Biochemist: What is the target, and where does the binder sit?

Structural biologist: It is a PadR family transcriptional regulator from Actinomycetes. The site spans helices, a pair of strands and the loop joining those strands. All structures and binding outcomes here come from computation, not measurement.

Biochemist: The target sequence is: MDQDRRGQWLRGVLAPCVLALVAERESYGYELAQSLDAAGLGPIQGGTLYPVLLRLQRFGLVTASWRDGTAGPARKYYRITAAGRETLRHATADWQEFSAGVASILREGR

The starting design, a 93-residue minibinder, is: DKLLKKFHKQFIKAEKALEKLLQEKNIDLKEFTKNFFILEKAFNDLLKYFAKESKEKGDKKILEDFKNSDEFQWFPVYKSVYKKLLKKDKEKQ

Computed backbone of the complex, before any changes:
Amino acid sequence: MDQDRRGQWLRGVLAPCVLALVAERESYGYELAQSLDAAGLGPIQGGTLYPVLLRLQRFGLVTASWRDGTAGPARKYYRITAAGRETLRHATADWQEFSAGVASILREGR
Amino acid sequence: DKLLKKFHKQFIKAEKALEKLLQEKNIDLKEFTKNFFILEKAFNDLLKYFAKESKEKGDKKILEDFKNSDEFQWFPVYKSVYKKLLKKDKEKQ
Repeated sequence: MDQDRRGQWLRGVLAPCVLALVAERESYGYELAQSLDAAGLGPIQGGTLYPVLLRLQRFGLVTASWRDGTAGPARKYYRITAAGRETLRHATADWQEFSAGVASILREGR
Repeated sequence: DKLLKKFHKQFIKAEKALEKLLQEKNIDLKEFTKNFFILEKAFNDLLKYFAKESKEKGDKKILEDFKNSDEFQWFPVYKSVYKKLLKKDKEKQ
């Protein structure tokens, strides 16, 4: 995939993707980056991922808590909120409609 | 260990204060600056701690794990936010 095109499209969908991953389970940044990479959306740099997490938290879509690193680094875990689940449901439906429209036009390259 | 717990506590406390400040309509730049420098000192203390531990134990994974940690990754995010707030404040002058 063209790297410029990938970056342009990713900026539009990264927030709902991160929200969906947090909805599946409580997660922290490194784990989220690994999950995005495994889905073929990576590698995602911290400079891209962490501002998205900040925005999701500021909008009340996730909550976060730090967990002490007894012998290692502390980790900031994210849990989805009720507002986050509602937003995810709407974003998923919106994406399905939008992507179907795009696919209809891109069929056979017209 | 007590030293590591102190550094984590200092970082987390400062990060929570900065996070709370970002929720406000009008961000108190003086208070943000104060907490950002506390965060920066705690970040540097943690970096130094894990670098020393990695060297003493001969285990490069210790420092590598810290560089992948949330403490390491969040610091540059808050630094970038702080720089933007400073620029915005100067433009109001």

In the binder's first helix, His8 hydrogen-bonds to the target loop backbone at Gly69 and Gly72, and Phe11 rests on target Trp66. How would His8Asn/Phe11Asn change the interaction?

Structural biologist: It is predicted to weaken it greatly, leaving no reliable binding arrangement. Lost ring packing may be responsible, but the two mutations can't be separated.

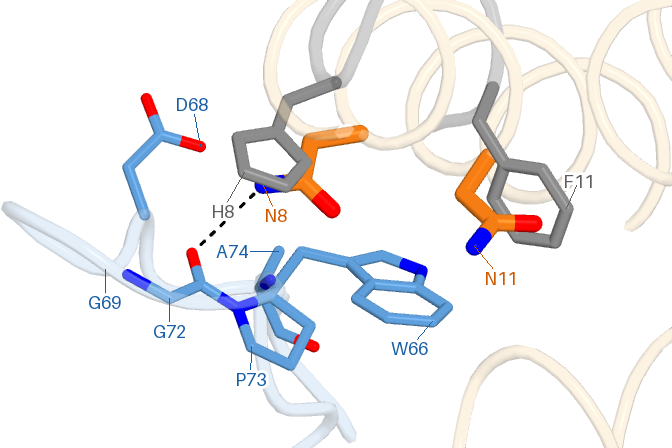
His8Asn/Phe11Asn near target Trp66, Gly69 and Gly72, with old side chains gray, new ones orange and target residues blue. Here and below, any dashes link polar atoms that lie close in one sampled model; the text goes by what most predictions agree on, which may be fewer bonds.

Biochemist: Binder Lys5 has no lasting contact, while Leu22 meets target Leu54 and Arg58. Is Lys5Asp/Leu22Pro an upgrade over the parent, our best design so far?

Structural biologist: No, a large predicted downgrade. The mutant can't be placed with confidence, plausibly because proline distorts the first helix, though Asp5 may contribute.

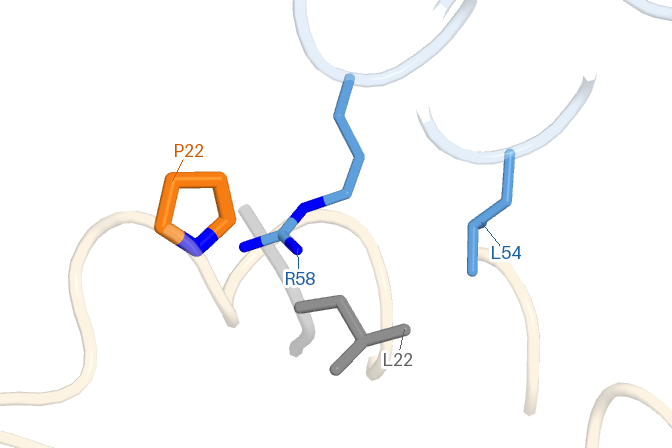
Leu22Pro laid onto the parent's pose, beside target Leu54 and Arg58.

Biochemist: Binder His8 also lies against target Pro73 and Ala74. Is His8Phe neutral?

Structural biologist: No, it is modelled as detrimental. Phenylalanine touches target Gly72 and Pro73, but its ring can't hydrogen-bond to the loop, which probably explains the cost.

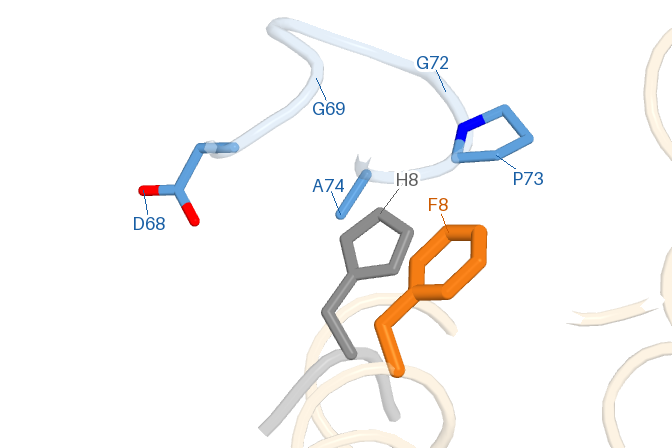
His8Phe beside target Gly69, Gly72, Pro73 and Ala74.

Biochemist: Asp70, in the binder's fourth helix, hydrogen-bonds to target Tyr50 and the Lys76 backbone. Does Asp70His do anything to binding?

Structural biologist: Yes, it weakens predicted binding. Histidine still touches target Trp66 and Lys76 but makes neither bond, suggesting that contact alone is insufficient here.

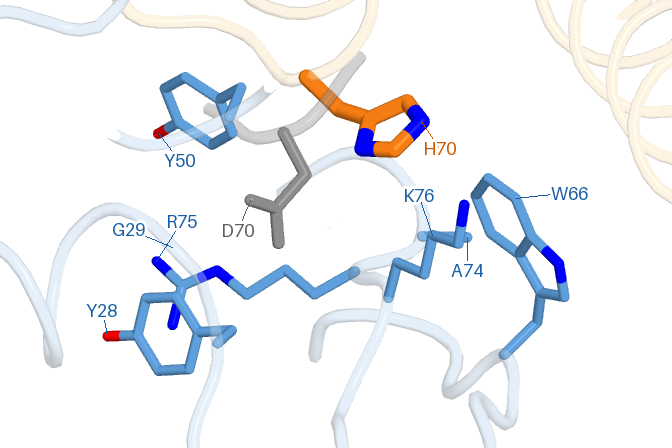
Asp70His among target Tyr50, Trp66 and Lys76.

Biochemist: Is binding gained or reduced with Asp70Ile, at that same hydrogen-bonding position?

Structural biologist: Sharply reduced, in the prediction, with no credible complex. A branched hydrocarbon presumably leaves the target's polar groups without partners.

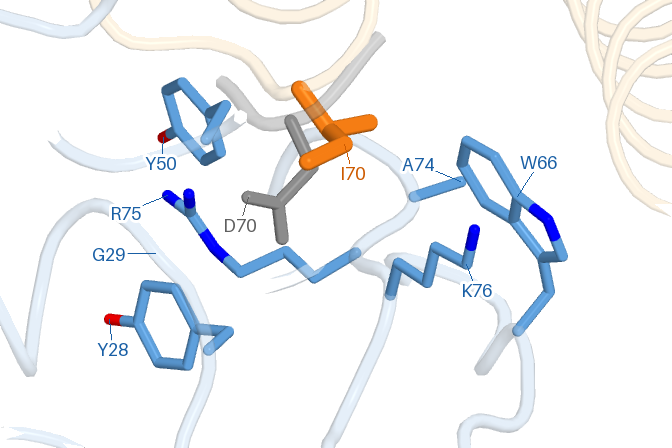
Asp70Ile with target Tyr50, Arg75 and Lys76.

Biochemist: Binder Phe11 and Glu71 both touch target Trp66, and Glu71 bonds to the target's Ala74 backbone. How would Phe11Ile/Glu71Tyr change things?

Structural biologist: It is expected to weaken binding. Tyr71 stays against target Trp66 without the backbone bond, and Ile11 makes no lasting contact. Either loss could matter.

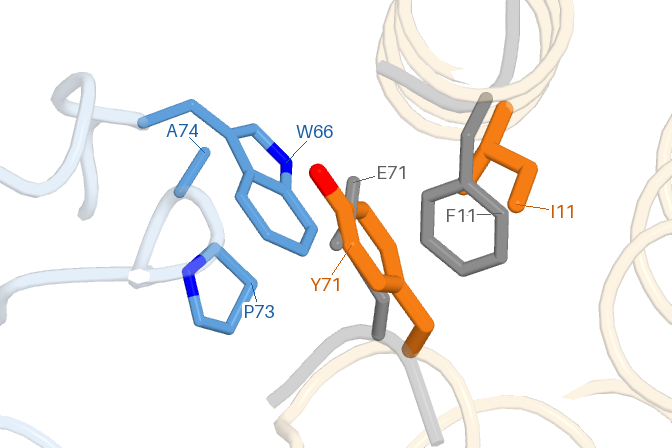
Phe11Ile/Glu71Tyr around target Trp66, Pro73 and Ala74.

Biochemist: Trp74, in the binder's fourth helix, spreads across target Tyr50, Leu53, Leu54, Trp66 and Lys76. Is Trp74Val an upgrade?

Structural biologist: Yes, a predicted upgrade, and it becomes the parent. Valine keeps only target Tyr50, but binder Leu22 now packs against target Arg58, and binder Val77 against target Leu54. Removing bulk may let the neighbours settle closer.

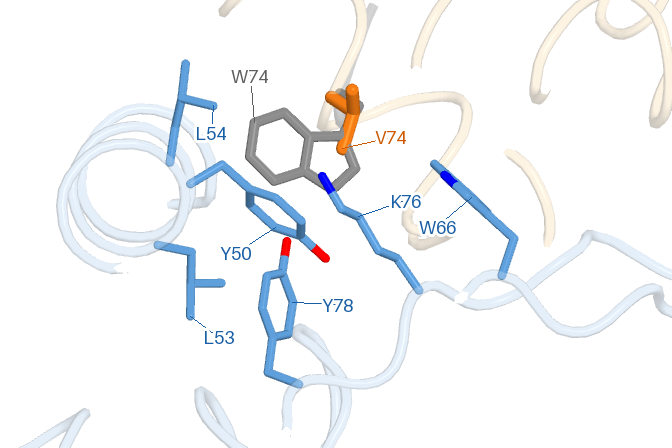
Trp74Val facing target Tyr50, Leu54 and Trp66.

Biochemist: Next door, binder Gln73 leans on target Tyr50. Is Gln73Ile neutral?

Structural biologist: No, it is computed to be detrimental. Isoleucine touches target Gly46 instead, and both contacts just gained disappear, perhaps because the binder shifts.

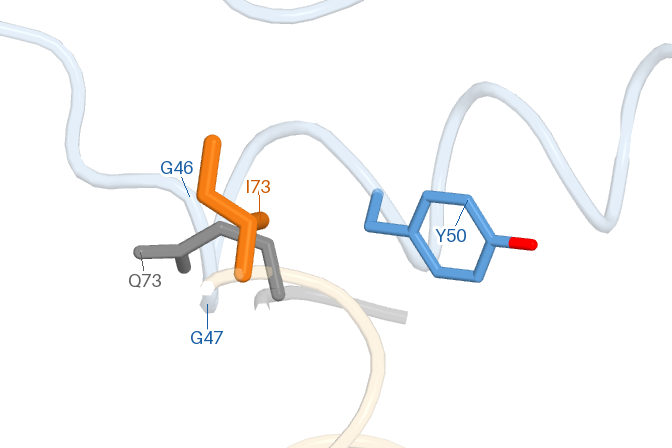
Gln73Ile near target Gly46, Gly47 and Tyr50.

Biochemist: Ser69, in the loop before the binder's fourth helix, touches target Pro73. Does Ser69Val do anything?

Structural biologist: Yes, predicted binding falls steeply, and no dependable pose emerges. This turn may have no room for a branched side chain.

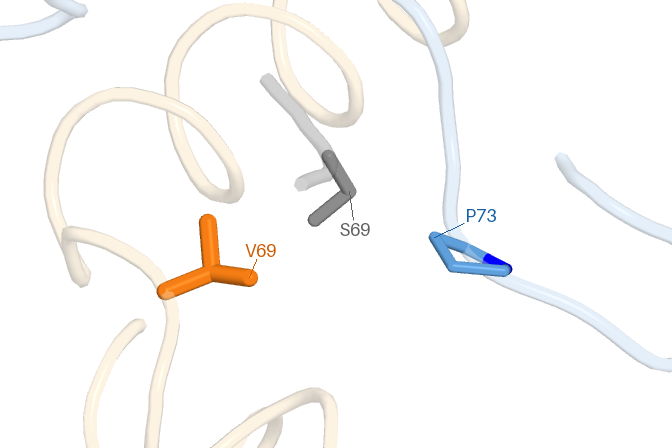
Ser69Val laid onto the parent's pose, beside target Pro73.

Biochemist: Binder Val77 covers Tyr50, Pro51 and Leu54 on a target helix. Is binding gained or reduced with Val77Phe?

Structural biologist: Reduced, as modelled. Phenylalanine keeps those partners, but packing elsewhere is lost, including binder Leu22 against target Arg58. The larger ring may prop the surfaces apart.

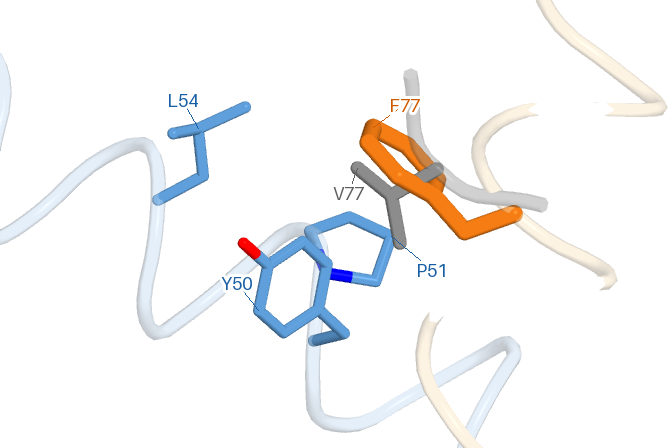
Val77Phe against target Tyr50, Pro51 and Leu54.

Biochemist: Binder Glu71 still touches target Trp66 and bonds to the target's Ala74 backbone. How would Glu71Met change the interaction?

Structural biologist: It is predicted to strengthen it, so this mutant is the new parent. Methionine lies against target Trp66, Pro73 and Ala74, while binder His8 takes over the backbone bond. A flexible nonpolar chain likely suits this patch better than a charge.

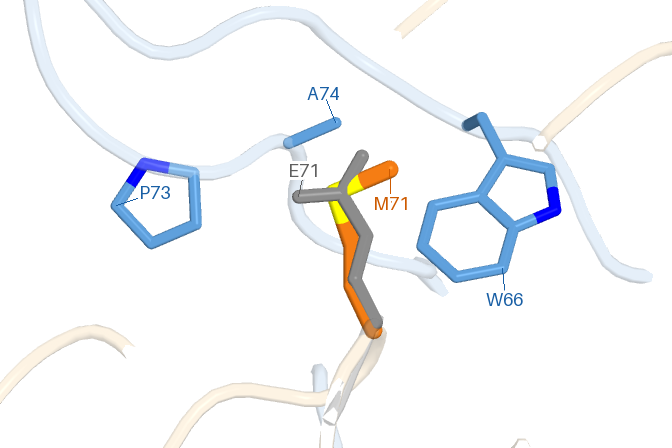
Glu71Met beside target Trp66, Pro73 and Ala74.

Biochemist: In this parent too, Gln73 contacts target Tyr50. Is Gln73Ile an upgrade here?

Structural biologist: No, again a predicted downgrade. Isoleucine reaches both target Gly46 and Tyr50, but binder Leu22 loses its packing against target Leu54 and Arg58, again suggesting a shift.

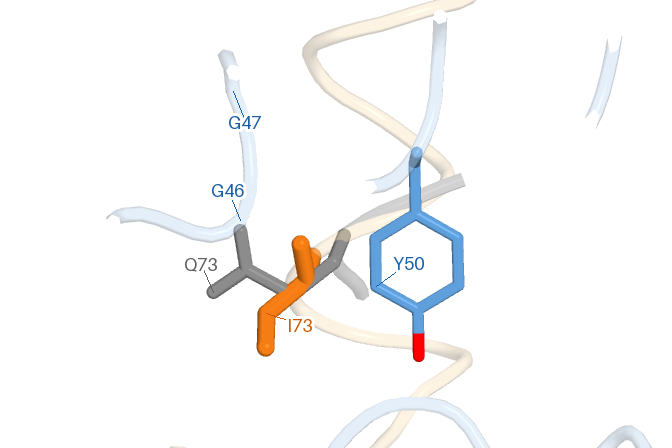
Gln73Ile with target Gly46 and Tyr50.

Biochemist: Is Phe11Tyr neutral, where the binder's ring meets target Trp66?

Structural biologist: Yes, roughly neutral in the model, so the parent stays. Tyrosine preserves that contact, and its hydroxyl apparently adds little.

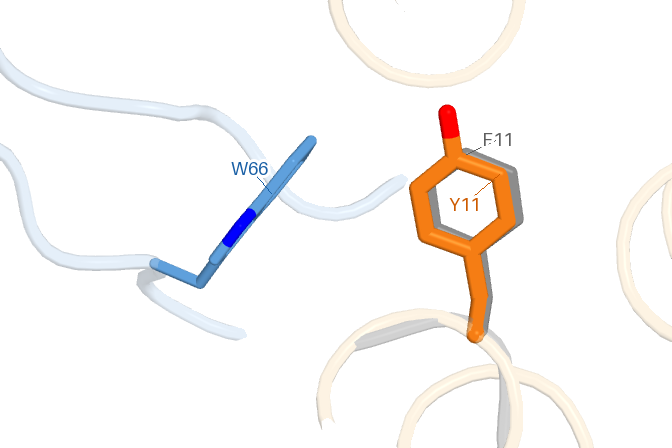
Phe11Tyr against target Trp66.

Biochemist: Binder His8 now bonds to the target's Ala74 backbone, and Ile12 touches target Trp66. Does His8Asn/Ile12Val do anything?

Structural biologist: Not really; predicted binding is similar, and neither is kept. Asn8 bonds to the target's Gly72 backbone, and Val12 maintains the packing. That casts suspicion on Phe11Asn in the first mutant, although the parent differs.

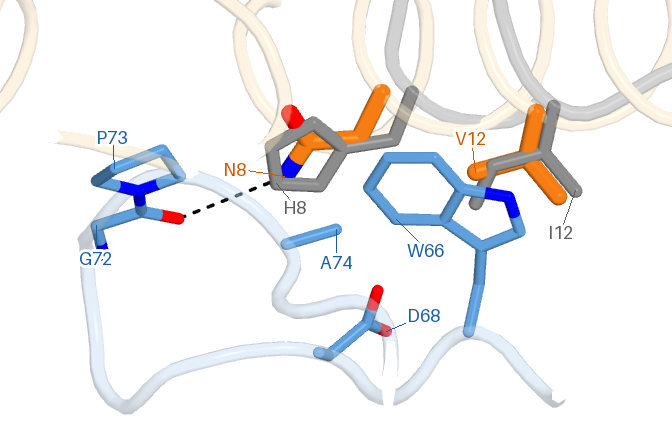
His8Asn/Ile12Val near target Trp66, Gly72 and Ala74.

Biochemist: Back at the glutamine on target Tyr50, is binding gained or reduced with Gln73Glu?

Structural biologist: Reduced, by prediction. Glutamate touches target Gly46 and Tyr50, and binder Leu22 again loses packing. Isoleucine behaves similarly, so charge alone is an unlikely explanation.

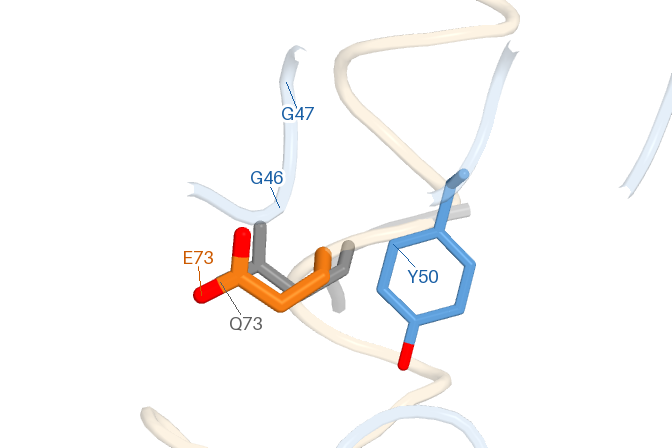
Gln73Glu near target Gly46, Gly47 and Tyr50.

Biochemist: Glu15, in the binder's first helix, hydrogen-bonds to target Trp66 and forms a salt bridge with target Lys76. How would Glu15Lys change the interaction?

Structural biologist: It is expected to weaken it severely, with no convincing complex. The reversal probably turns attraction to target Lys76 into repulsion.

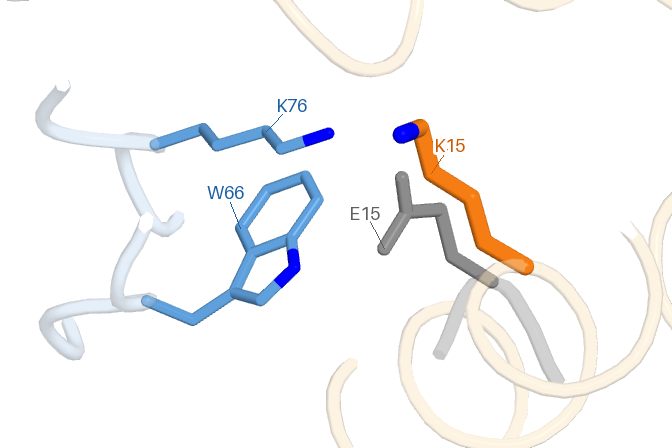
Glu15Lys with target Trp66 and Lys76.

Biochemist: Binder Asp70 now bonds to target Tyr50 and the backbones of target Gly29 and Lys76. Is Asp70Glu an upgrade?

Structural biologist: No, a computed downgrade. Of those bonds only the one to Gly29 survives, and binder Glu19 loses its salt bridge to target Lys76. The charge is unchanged, so length seems to matter.

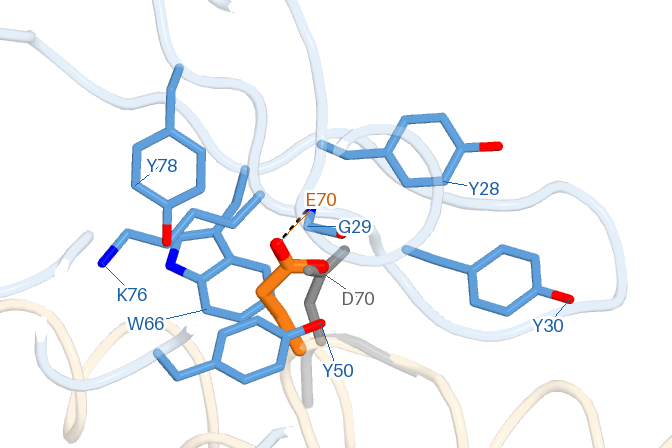
Asp70Glu among target Gly29, Tyr50 and Lys76.

Biochemist: Lys16, in the binder's first helix, has no consistent target partner. Is Lys16Arg neutral?

Structural biologist: Yes, about neutral as modelled, and it isn't kept. Arginine only grazes target Ala64 and Trp66, probably too lightly to matter.

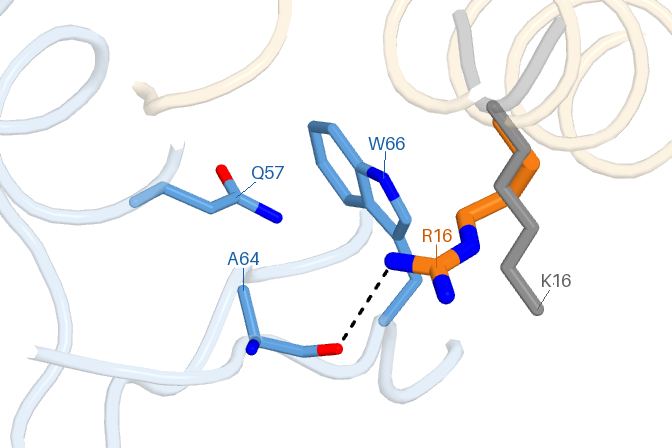
Lys16Arg near target Gln57, Ala64 and Trp66.

Biochemist: Binder His8 sits against target Pro73 and Ala74, and binder Gln73 against target Tyr50. Is binding gained or reduced with His8Lys/Gln73Gly?

Structural biologist: Gained, in the prediction, and both are carried forward. Lys8 forms a salt bridge with target Asp68 and bonds to the target backbone at Thr70 and Gly72, while Gly73 just brushes target Tyr50. Lysine may secure the loop and glycine may relieve crowding, but neither is tested alone.

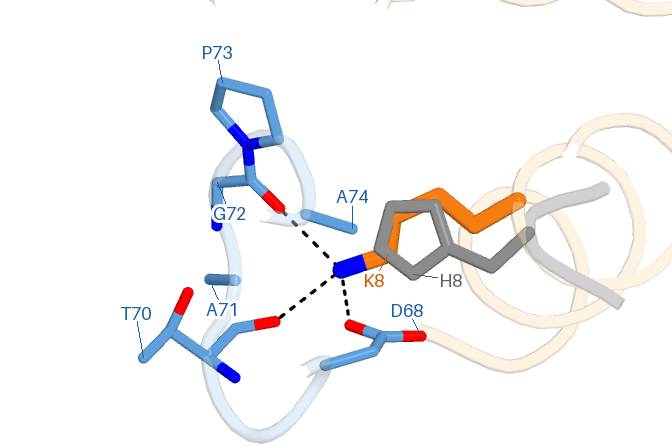
His8Lys beside target Asp68, Thr70, Gly72 and Pro73.

Biochemist: Which design is best overall?

Structural biologist: The one carrying His8Lys/Glu71Met/Gln73Gly/Trp74Val, which has a confidently modelled interface and is predicted to bind far better than the start.

Its sequence is: DKLLKKFKKQFIKAEKALEKLLQEKNIDLKEFTKNFFILEKAFNDLLKYFAKESKEKGDKKILEDFKNSDMFGVFPVYKSVYKKLLKKDKEKQ

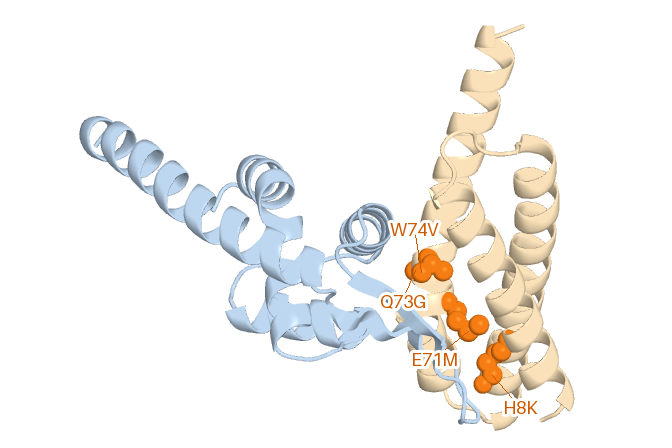
The final complex, with the target pale blue, the binder pale orange and side chains that differ from the start as orange spheres.

Biochemist: So what does this target want from a binder?

Structural biologist: The predictions favor nonpolar packing around target Trp66: an aromatic ring at binder position 11, isoleucine or valine at 12, and methionine at 71. Against the target helix bearing Tyr50 and Leu54, they prefer compact valines at 74 and 77, with binder Leu22 packed nearby.

For polar contacts, they favor binder Glu15 opposite target Lys76, and the short Asp70 bonding to target Tyr50 and nearby backbone. Position 8 seems to need a hydrogen-bond donor for the target loop, with lysine faring best when paired with glycine at 73.

They disfavor large rings at binder positions 74 and 77, isoleucine or glutamate at 73, valine at 69, charge reversal at 15, every replacement tried at 70 and, probably, proline in the first helix.